# Nanobody replacements against UPF0248 protein A7316_03630

The target is UPF0248 protein A7316_03630 from unclassified Candidatus Altiarchaeales, and the sequence used may be just one domain of it.

Target sequence: MGKIDFEKEVMEKDALNRIMWDPKLNPDDFEICYADRSELKRVNFSDIRVDGDFMVMGDKIIPVHRIRKIIRKGRVVWDKRRV

The binder is a 120-residue nanobody (VHH), which starts as: QVQLQESGGGLVQPGGSLRLSCTASESISSFKIMGWYRQISGKERELVARIRIKFPVTDYSDSVKGRFTITRDNTKNTVYLQMNSLKRGDTAVYYCNAHLNIRGRNLDIWGQGTQVTVSS

Structure prediction before any mutation:
Amino acid sequence: MGKIDFEKEVMEKDALNRIMWDPKLNPDDFEICYADRSELKRVNFSDIRVDGDFMVMGDKIIPVHRIRKIIRKGRVVWDKRRV
Amino acid sequence: QVQLQESGGGLVQPGGSLRLSCTASESISSFKIMGWYRQISGKERELVARIRIKFPVTDYSDSVKGRFTITRDNTKNTVYLQMNSLKRGDTAVYYCNAHLNIRGRNLDIWGQGTQVTVSS
Repeated sequence: MGKIDFEKEVMEKDALNRIMWDPKLNPDDFEICYADRSELKRVNFSDIRVDGDFMVMGDKIIPVHRIRKIIRKGRVVWDKRRV
Repeated sequence: QVQLQESGGGLVQPGGSLRLSCTASESISSFKIMGWYRQISGKERELVARIRIKFPVTDYSDSVKGRFTITRDNTKNTVYLQMNSLKRGDTAVYYCNAHLNIRGRNLDIWGQGTQVTVSS
């Protein structure tokens, strides 16, 4: 069981910033689950660019508040519902 | 064994400029993060600026935003810290730091530090 736990990161942006800047983390290990209309979709963190309150993925722009879960190596490390 | 060599520190008047260099003993193209930290006398080491190598985004402490710029040159295995509009409060030992993964192990490597003194 890894010690990676995003308990202190309440907001989506805080969790994304930790993935980007926590030196013990590899961004390539993470996937972001977000709501897109009526679907939950999944994207590798390495395929997004965070721009203010938005994630940019190719030609899609998704508000970060749409994030529902963040997954590291197959395990949920952040979940919007736990707050 | 990866080593970091800082250079460019020295004595400068308020309002002046310095450029710090940090050269790694290996290619930095696979490094995760490189950055500059400083230790002001009597205080804990603090972040100044950092750069994600593969995602070339930068981050700065509030105290240096707009005055300092971190850049990288992968061909020289070097990161730079351009320090403009220096203030007495910038006096510190500046340390280069690198985070990298070698064969699954996360390594946290520090340089020896270079003194920057801002004094009139």

The site on the target comprises a loop, Asp22 to Asn26, and the helical residues Asn17, Ile19, Met20, Trp21, Pro27, Asp28 and Ser46. Numbering runs sequentially along each chain and follows no antibody scheme.

All structures and outcomes here come from computer prediction, with nothing measured in an assay. Each variant is built on and compared with the template, meaning the best design so far. The first template is the starting nanobody, which the model cannot place on the target with confidence.

## 1. R50D

If you make R50D in the binder's CDR2, predicted binding to the target goes down. The replacement trades a long, positive side chain for a short, negative one. Neither version has a dependable pose, so no particular contact explains the drop. Arg50 stays.

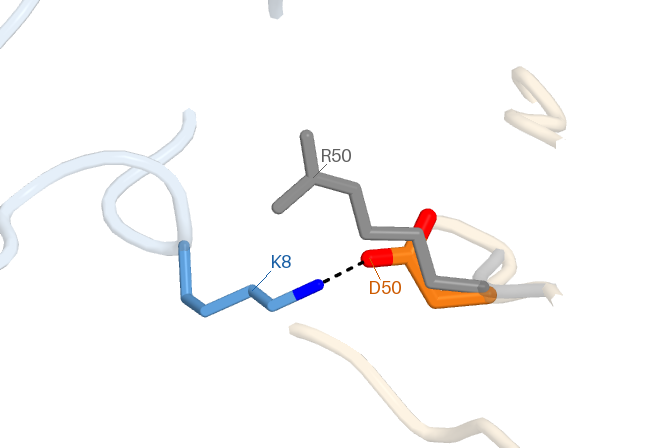
R50D near target Lys8, with the old binder laid onto the new pose; the old side chain is gray, the new one orange and the target's residues blue. Only one of the repeated predictions is pictured each time, with dashes for its possible hydrogen bonds; a bond that most other predictions lack is treated as absent in the text.

## 2. I33V, R52F, V57R and N106Y

For I33V in CDR1, R52F and V57R in CDR2, and N106Y in CDR3, the model predicts impaired binding. Together they shorten a hydrophobic side chain, move a positive charge along CDR2 and add aromatic rings. The complex is uncertain before and after, and the effects cannot be separated. None is kept.

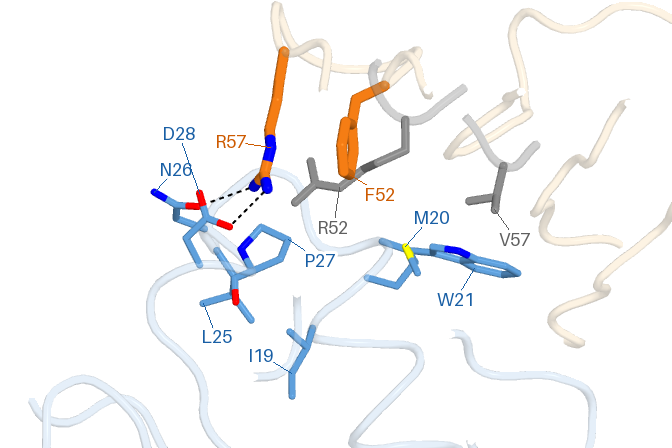
R52F and V57R with target Ile19, Met20, Trp21 and Leu25 to Asp28.

## 3. D59P

With D59P in CDR2, the binder likely ranks below the template in predicted binding. Proline removes a negative charge and restricts the backbone, but with no reliable pose for either design, the cause remains open. Asp59 is retained.

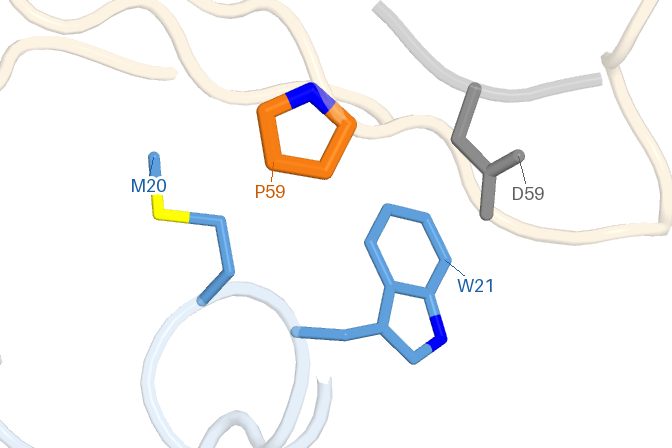
D59P with target Met20 and Trp21.

## 4. K32W and F55Y

The pairing of K32W in CDR1 with F55Y in CDR2 is a predicted improvement on the template. A credible pose now emerges, in which binder Trp32 rests against target Leu25 and Asn26, and binder Tyr55 against target Ser46.

Tryptophan offers a broad packing surface, while tyrosine adds a hydrogen-bonding hydroxyl to the existing ring. Either could help settle the binder, so the credit goes to the pair. This variant becomes the template.

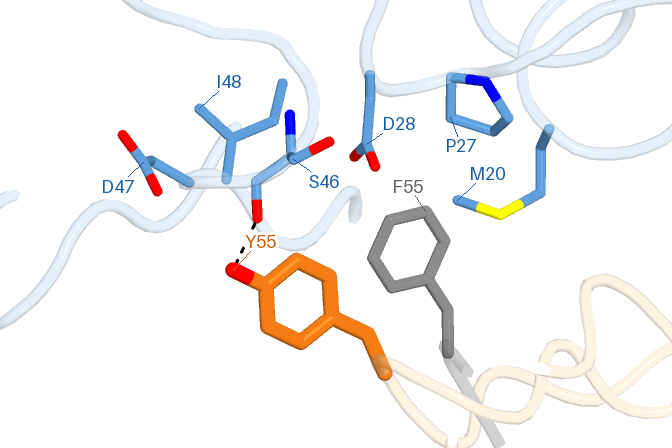
F55Y with target Met20, Pro27, Asp28, Ser46, Asp47 and Ile48.

## 5. W32A

Make W32A in CDR1, and predicted binding goes up. Where Trp32 lay against target Leu25 and Asn26, the small Ala32 only grazes Pro23. Its binder neighbour Ile33 gains packing on Pro23, and Tyr55 leaves target Ser46.

The large ring is evidently dispensable, and removing it may let CDR1 sit more comfortably against the target loop. Ala32 is carried forward alongside Tyr55.

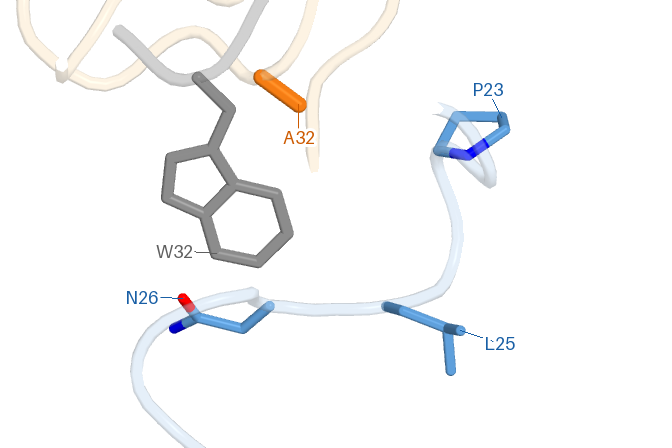
W32A with target Pro23, Leu25 and Asn26.

## 6. Y55L

The model's output for Y55L in CDR2 is weaker predicted binding. In the template, Tyr55 lies against target Pro27 and hydrogen-bonds to Asp28. Leucine keeps the Pro27 contact but has no hydroxyl for the bond.

Binder Lys54 also loses its salt bridge to Asp28, and Arg52 its packing on Met20. New packing of binder Ala32 on Pro23 and Val57 on Trp21 does not compensate. This suggests that the target's acidic edge needs polar partners as well as hydrophobic cover. Tyr55 stays.

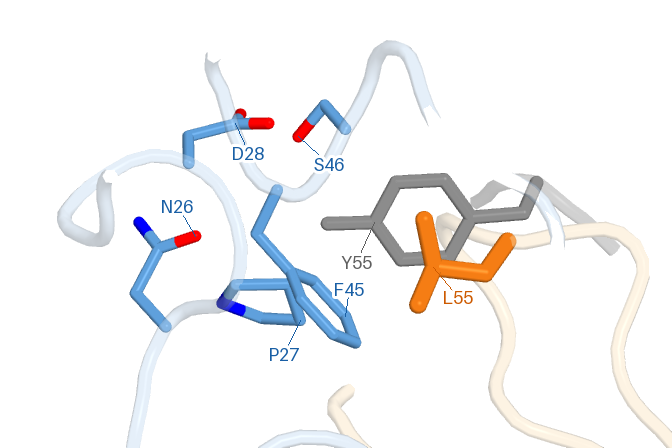
Y55L with target Asn26, Pro27, Asp28, Phe45 and Ser46.

## 7. P56D

With P56D in CDR2, the binder is expected to bind better than the template. Neither proline nor aspartate makes a lasting contact with the target, and binder Arg52 actually gives up a hydrogen bond to the backbone of target Asp22.

The contacts do not explain the gain. One possibility is that releasing proline's backbone constraint helps CDR2 position its neighbouring side chains. Asp56 joins the template.

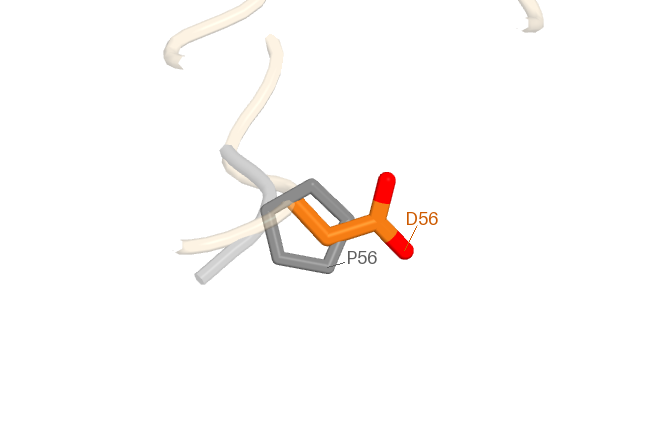
P56D, with no target residue close enough to be drawn.

## 8. R50Y

R50Y in CDR2 is a large predicted regression from the template. Binder Arg50 packs against target Trp21, and with tyrosine in its place the model no longer settles on a pose.

Arginine's long chain and flat, positive tip are well suited to lying against a tryptophan ring. A stiffer, neutral aromatic apparently cannot do the same job. The template keeps Arg50.

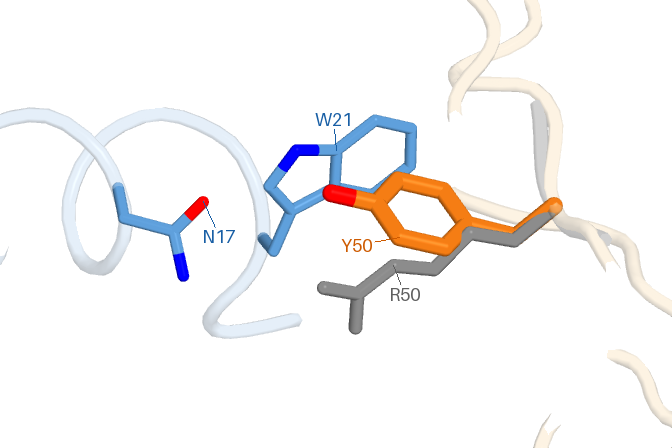
R50Y with target Asn17 and Trp21, the variant laid onto the earlier design's pose.

## 9. I51P, Y55F, V57S and N101G

If you combine I51P, Y55F and V57S in CDR2 with N101G in CDR3, predicted binding falls sharply. In the template, Tyr55 covers target Pro27 and hydrogen-bonds to Asp28, including its backbone, while Val57 packs on Met20. Binder Ile51 and Asn101 only brush Trp21 and Pro23, respectively.

The variant has no trustworthy pose. Losing the tyrosine hydroxyl, putting polar serine beside methionine, or altering the backbone with proline and glycine could each contribute. The whole set is dropped.

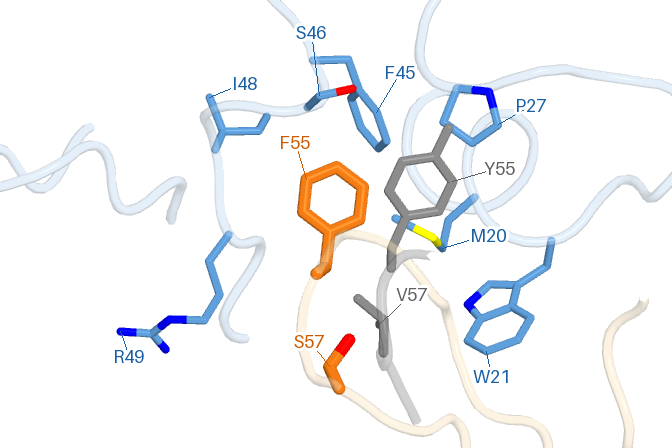
Y55F and V57S with target Met20, Trp21, Pro27, Phe45, Ser46, Ile48 and Arg49, the variant laid onto the earlier design's pose.

## 10. R50N

For R50N in CDR2, the model predicts severely impaired binding. The packing of Arg50 on target Trp21 gives way to an uncertain complex. Asparagine is polar but short and uncharged, so it probably lacks both the reach and the attraction that arginine has for the ring. The template is unchanged.

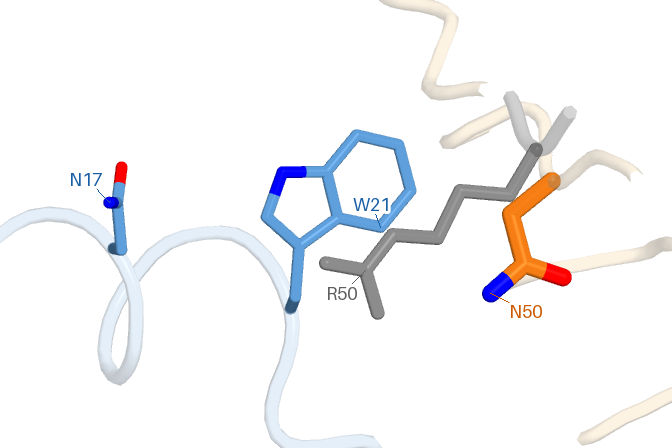
R50N with target Asn17 and Trp21.

## 11. R50E, I51L, Y55A and T58V

With R50E, I51L, Y55A and T58V, all in CDR2, the binder likely ranks far below the template in predicted binding. The model cannot place it reliably.

Glutamate reverses the charge that lay against target Trp21, and alanine removes the ring and hydroxyl that engaged Pro27 and Asp28. Binder Ile51 and Thr58 had only glancing contact with Trp21. Given the earlier single replacements, positions 50 and 55 are the likelier causes, though this variant isolates neither. Nothing is carried forward.

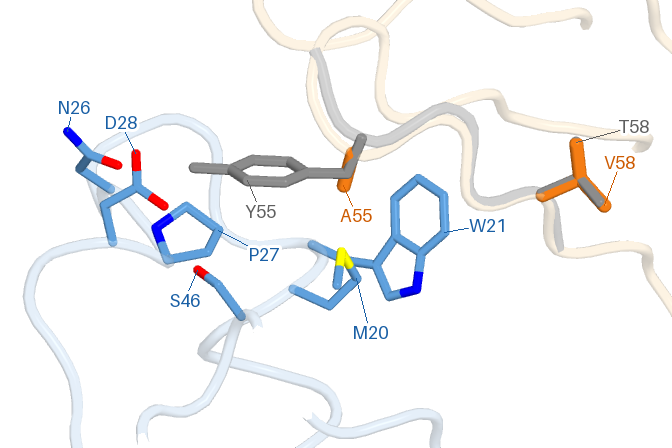
Y55A and T58V with target Met20, Trp21, Asn26, Pro27, Asp28 and Ser46, the variant laid onto the earlier design's pose.

## 12. R50L

R50L in CDR2 marks a steep predicted decline from the template. Leucine might seem a natural partner for target Trp21, yet replacing the arginine that packs there leaves no convincing pose.

Aromatic, polar, acidic and aliphatic substitutes have all fared worse, which suggests that this position needs arginine's combination of length, shape and positive charge. Arg50 remains.

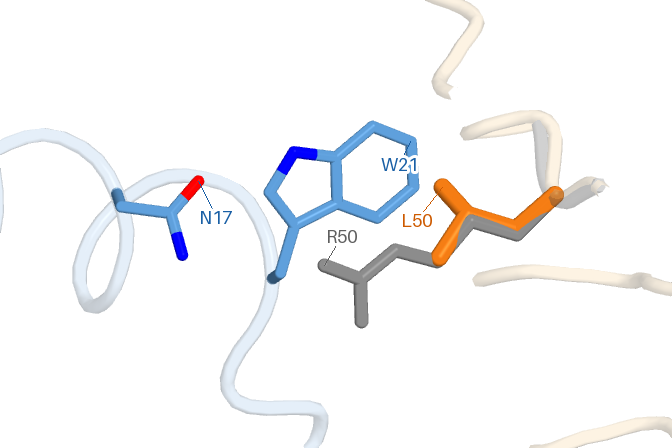
R50L with target Asn17 and Trp21, the variant laid onto the earlier design's pose.

## 13. I51Y

Make I51Y in CDR2, and predicted binding drops a long way. Ile51 has only a marginal contact with target Trp21, yet the tyrosine variant cannot be confidently placed.

So light a contact hardly explains the loss. This position commonly faces into the nanobody fold, and a bulky ring may disturb the flanking Arg50 and Arg52. Ile51 is kept.

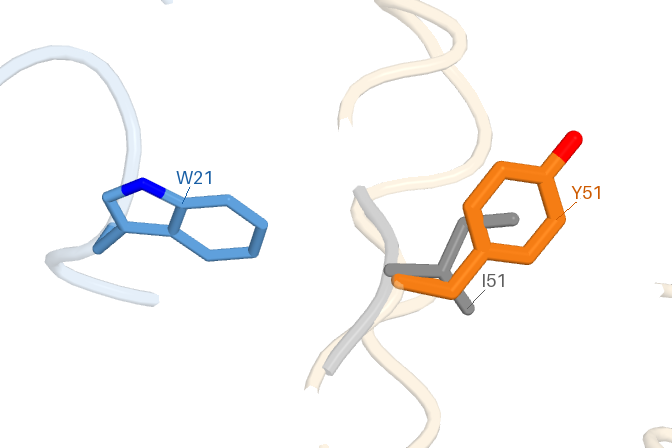
I51Y with target Trp21, the variant laid onto the earlier design's pose.

## 14. R52H

The model's output for R52H in CDR2 is much weaker predicted binding. Arg52 hydrogen-bonds to the backbone of target Met20 and Leu25 and packs against Met20, Trp21 and Pro27. Histidine retains only the packing on Met20 and Trp21.

Binder Ile33 also loses target Pro23, while Tyr55 picks up Ser46 and Val57 picks up Trp21. The shorter histidine probably cannot span the backbone groups that arginine ties together. Arg52 stays.

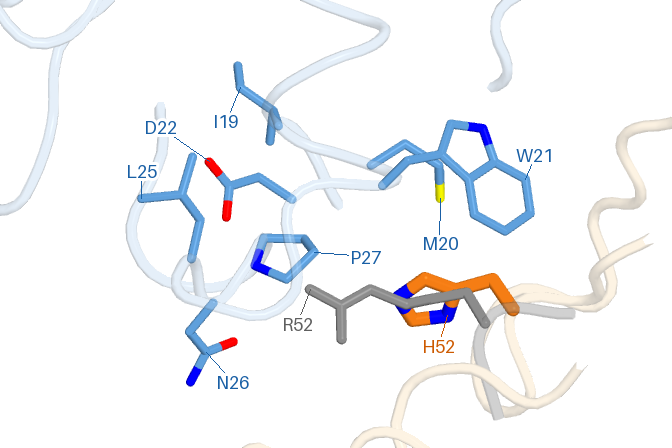
R52H with target Ile19 to Asp22 and Leu25 to Pro27.

## 15. I33L

With I33L in CDR1, the binder is expected to bind less well than the template. Both isomers pack against target Trp21 and Pro23. The variant even gains a hydrogen bond from binder Arg52 to the Asp22 backbone, and packing of Val57 on Trp21.

These contacts leave the decline unexplained, though isoleucine's branching close to the backbone may fit the surface better. Ile33 is retained.

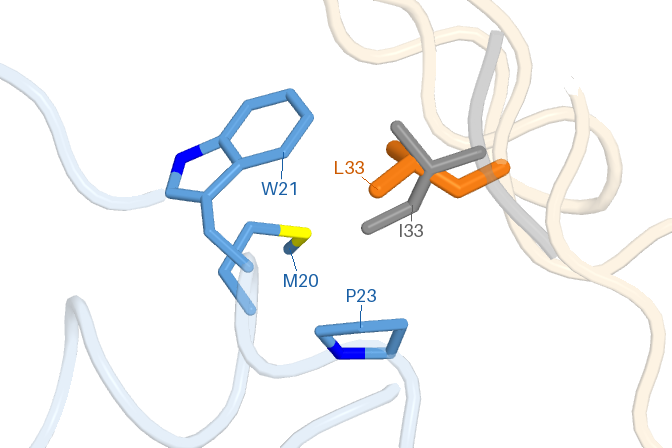
I33L with target Met20, Trp21 and Pro23.

## 16. A32K, R105E, N106L and D108N

A32K in CDR1, together with R105E, N106L and D108N in CDR3, is a predicted improvement on the template. Ala32 has no persistent target contact in the template, whereas the restored Lys32 hydrogen-bonds to the backbone of target Pro23. Binder Asn106 packed only on Lys24, and Leu106 covers both Pro23 and Lys24.

Positions 105 and 108 change charge but make no stable target contact before or after. A better hold on the target loop is a plausible reason for the gain, although no replacement is tested alone. All four are kept.

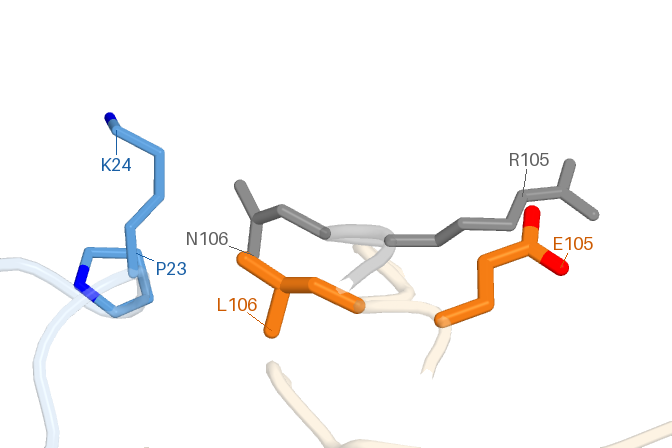
N106L and R105E with target Pro23 and Lys24.

## The resulting design

Variant 16 is the best overall. It differs from the start by F55Y, P56D, R105E, N106L and D108N, with position 32 back at lysine. Its predicted binding is far better than the starting nanobody's, and the modelled interface is moderately confident.

Final sequence: QVQLQESGGGLVQPGGSLRLSCTASESISSFKIMGWYRQISGKERELVARIRIKYDVTDYSDSVKGRFTITRDNTKNTVYLQMNSLKRGDTAVYYCNAHLNIRGELLNIWGQGTQVTVSS

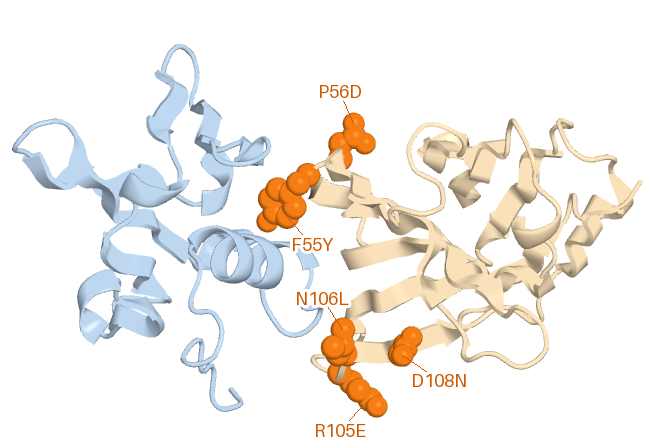
The whole final complex, with the target pale blue, the binder pale orange and side chains that differ from the start as orange spheres.

## What this target wants from a binder

The predictions favor an interface led by CDR2. Binder Arg50 lies against target Trp21, and Arg52 supplies a long hydrogen-bond donor for the Met20 and Leu25 backbone while packing on Met20, Trp21 and Pro27. At position 55 they favor tyrosine, whose ring covers Pro27 and whose hydroxyl suits Asp28, with positive Lys54 beside it forming a salt bridge to Asp28. Binder Val57 on Met20 and Asp59 on Trp21 complete this patch.

Around target Pro23, the favored design uses Ile33, His99 and Leu106 for packing and Lys32 for a backbone hydrogen bond. Of these, only Ile33 is supported by a single replacement. Away from direct contact, aspartate is preferred over proline at binder position 56.

The predictions argue against replacing Arg50 or Arg52, putting a bulky ring at 51 or tryptophan at 32, and using leucine at 33 or 55. Extra contacts do not always signal better predicted binding, and even a residue that scarcely meets the target can be costly to change.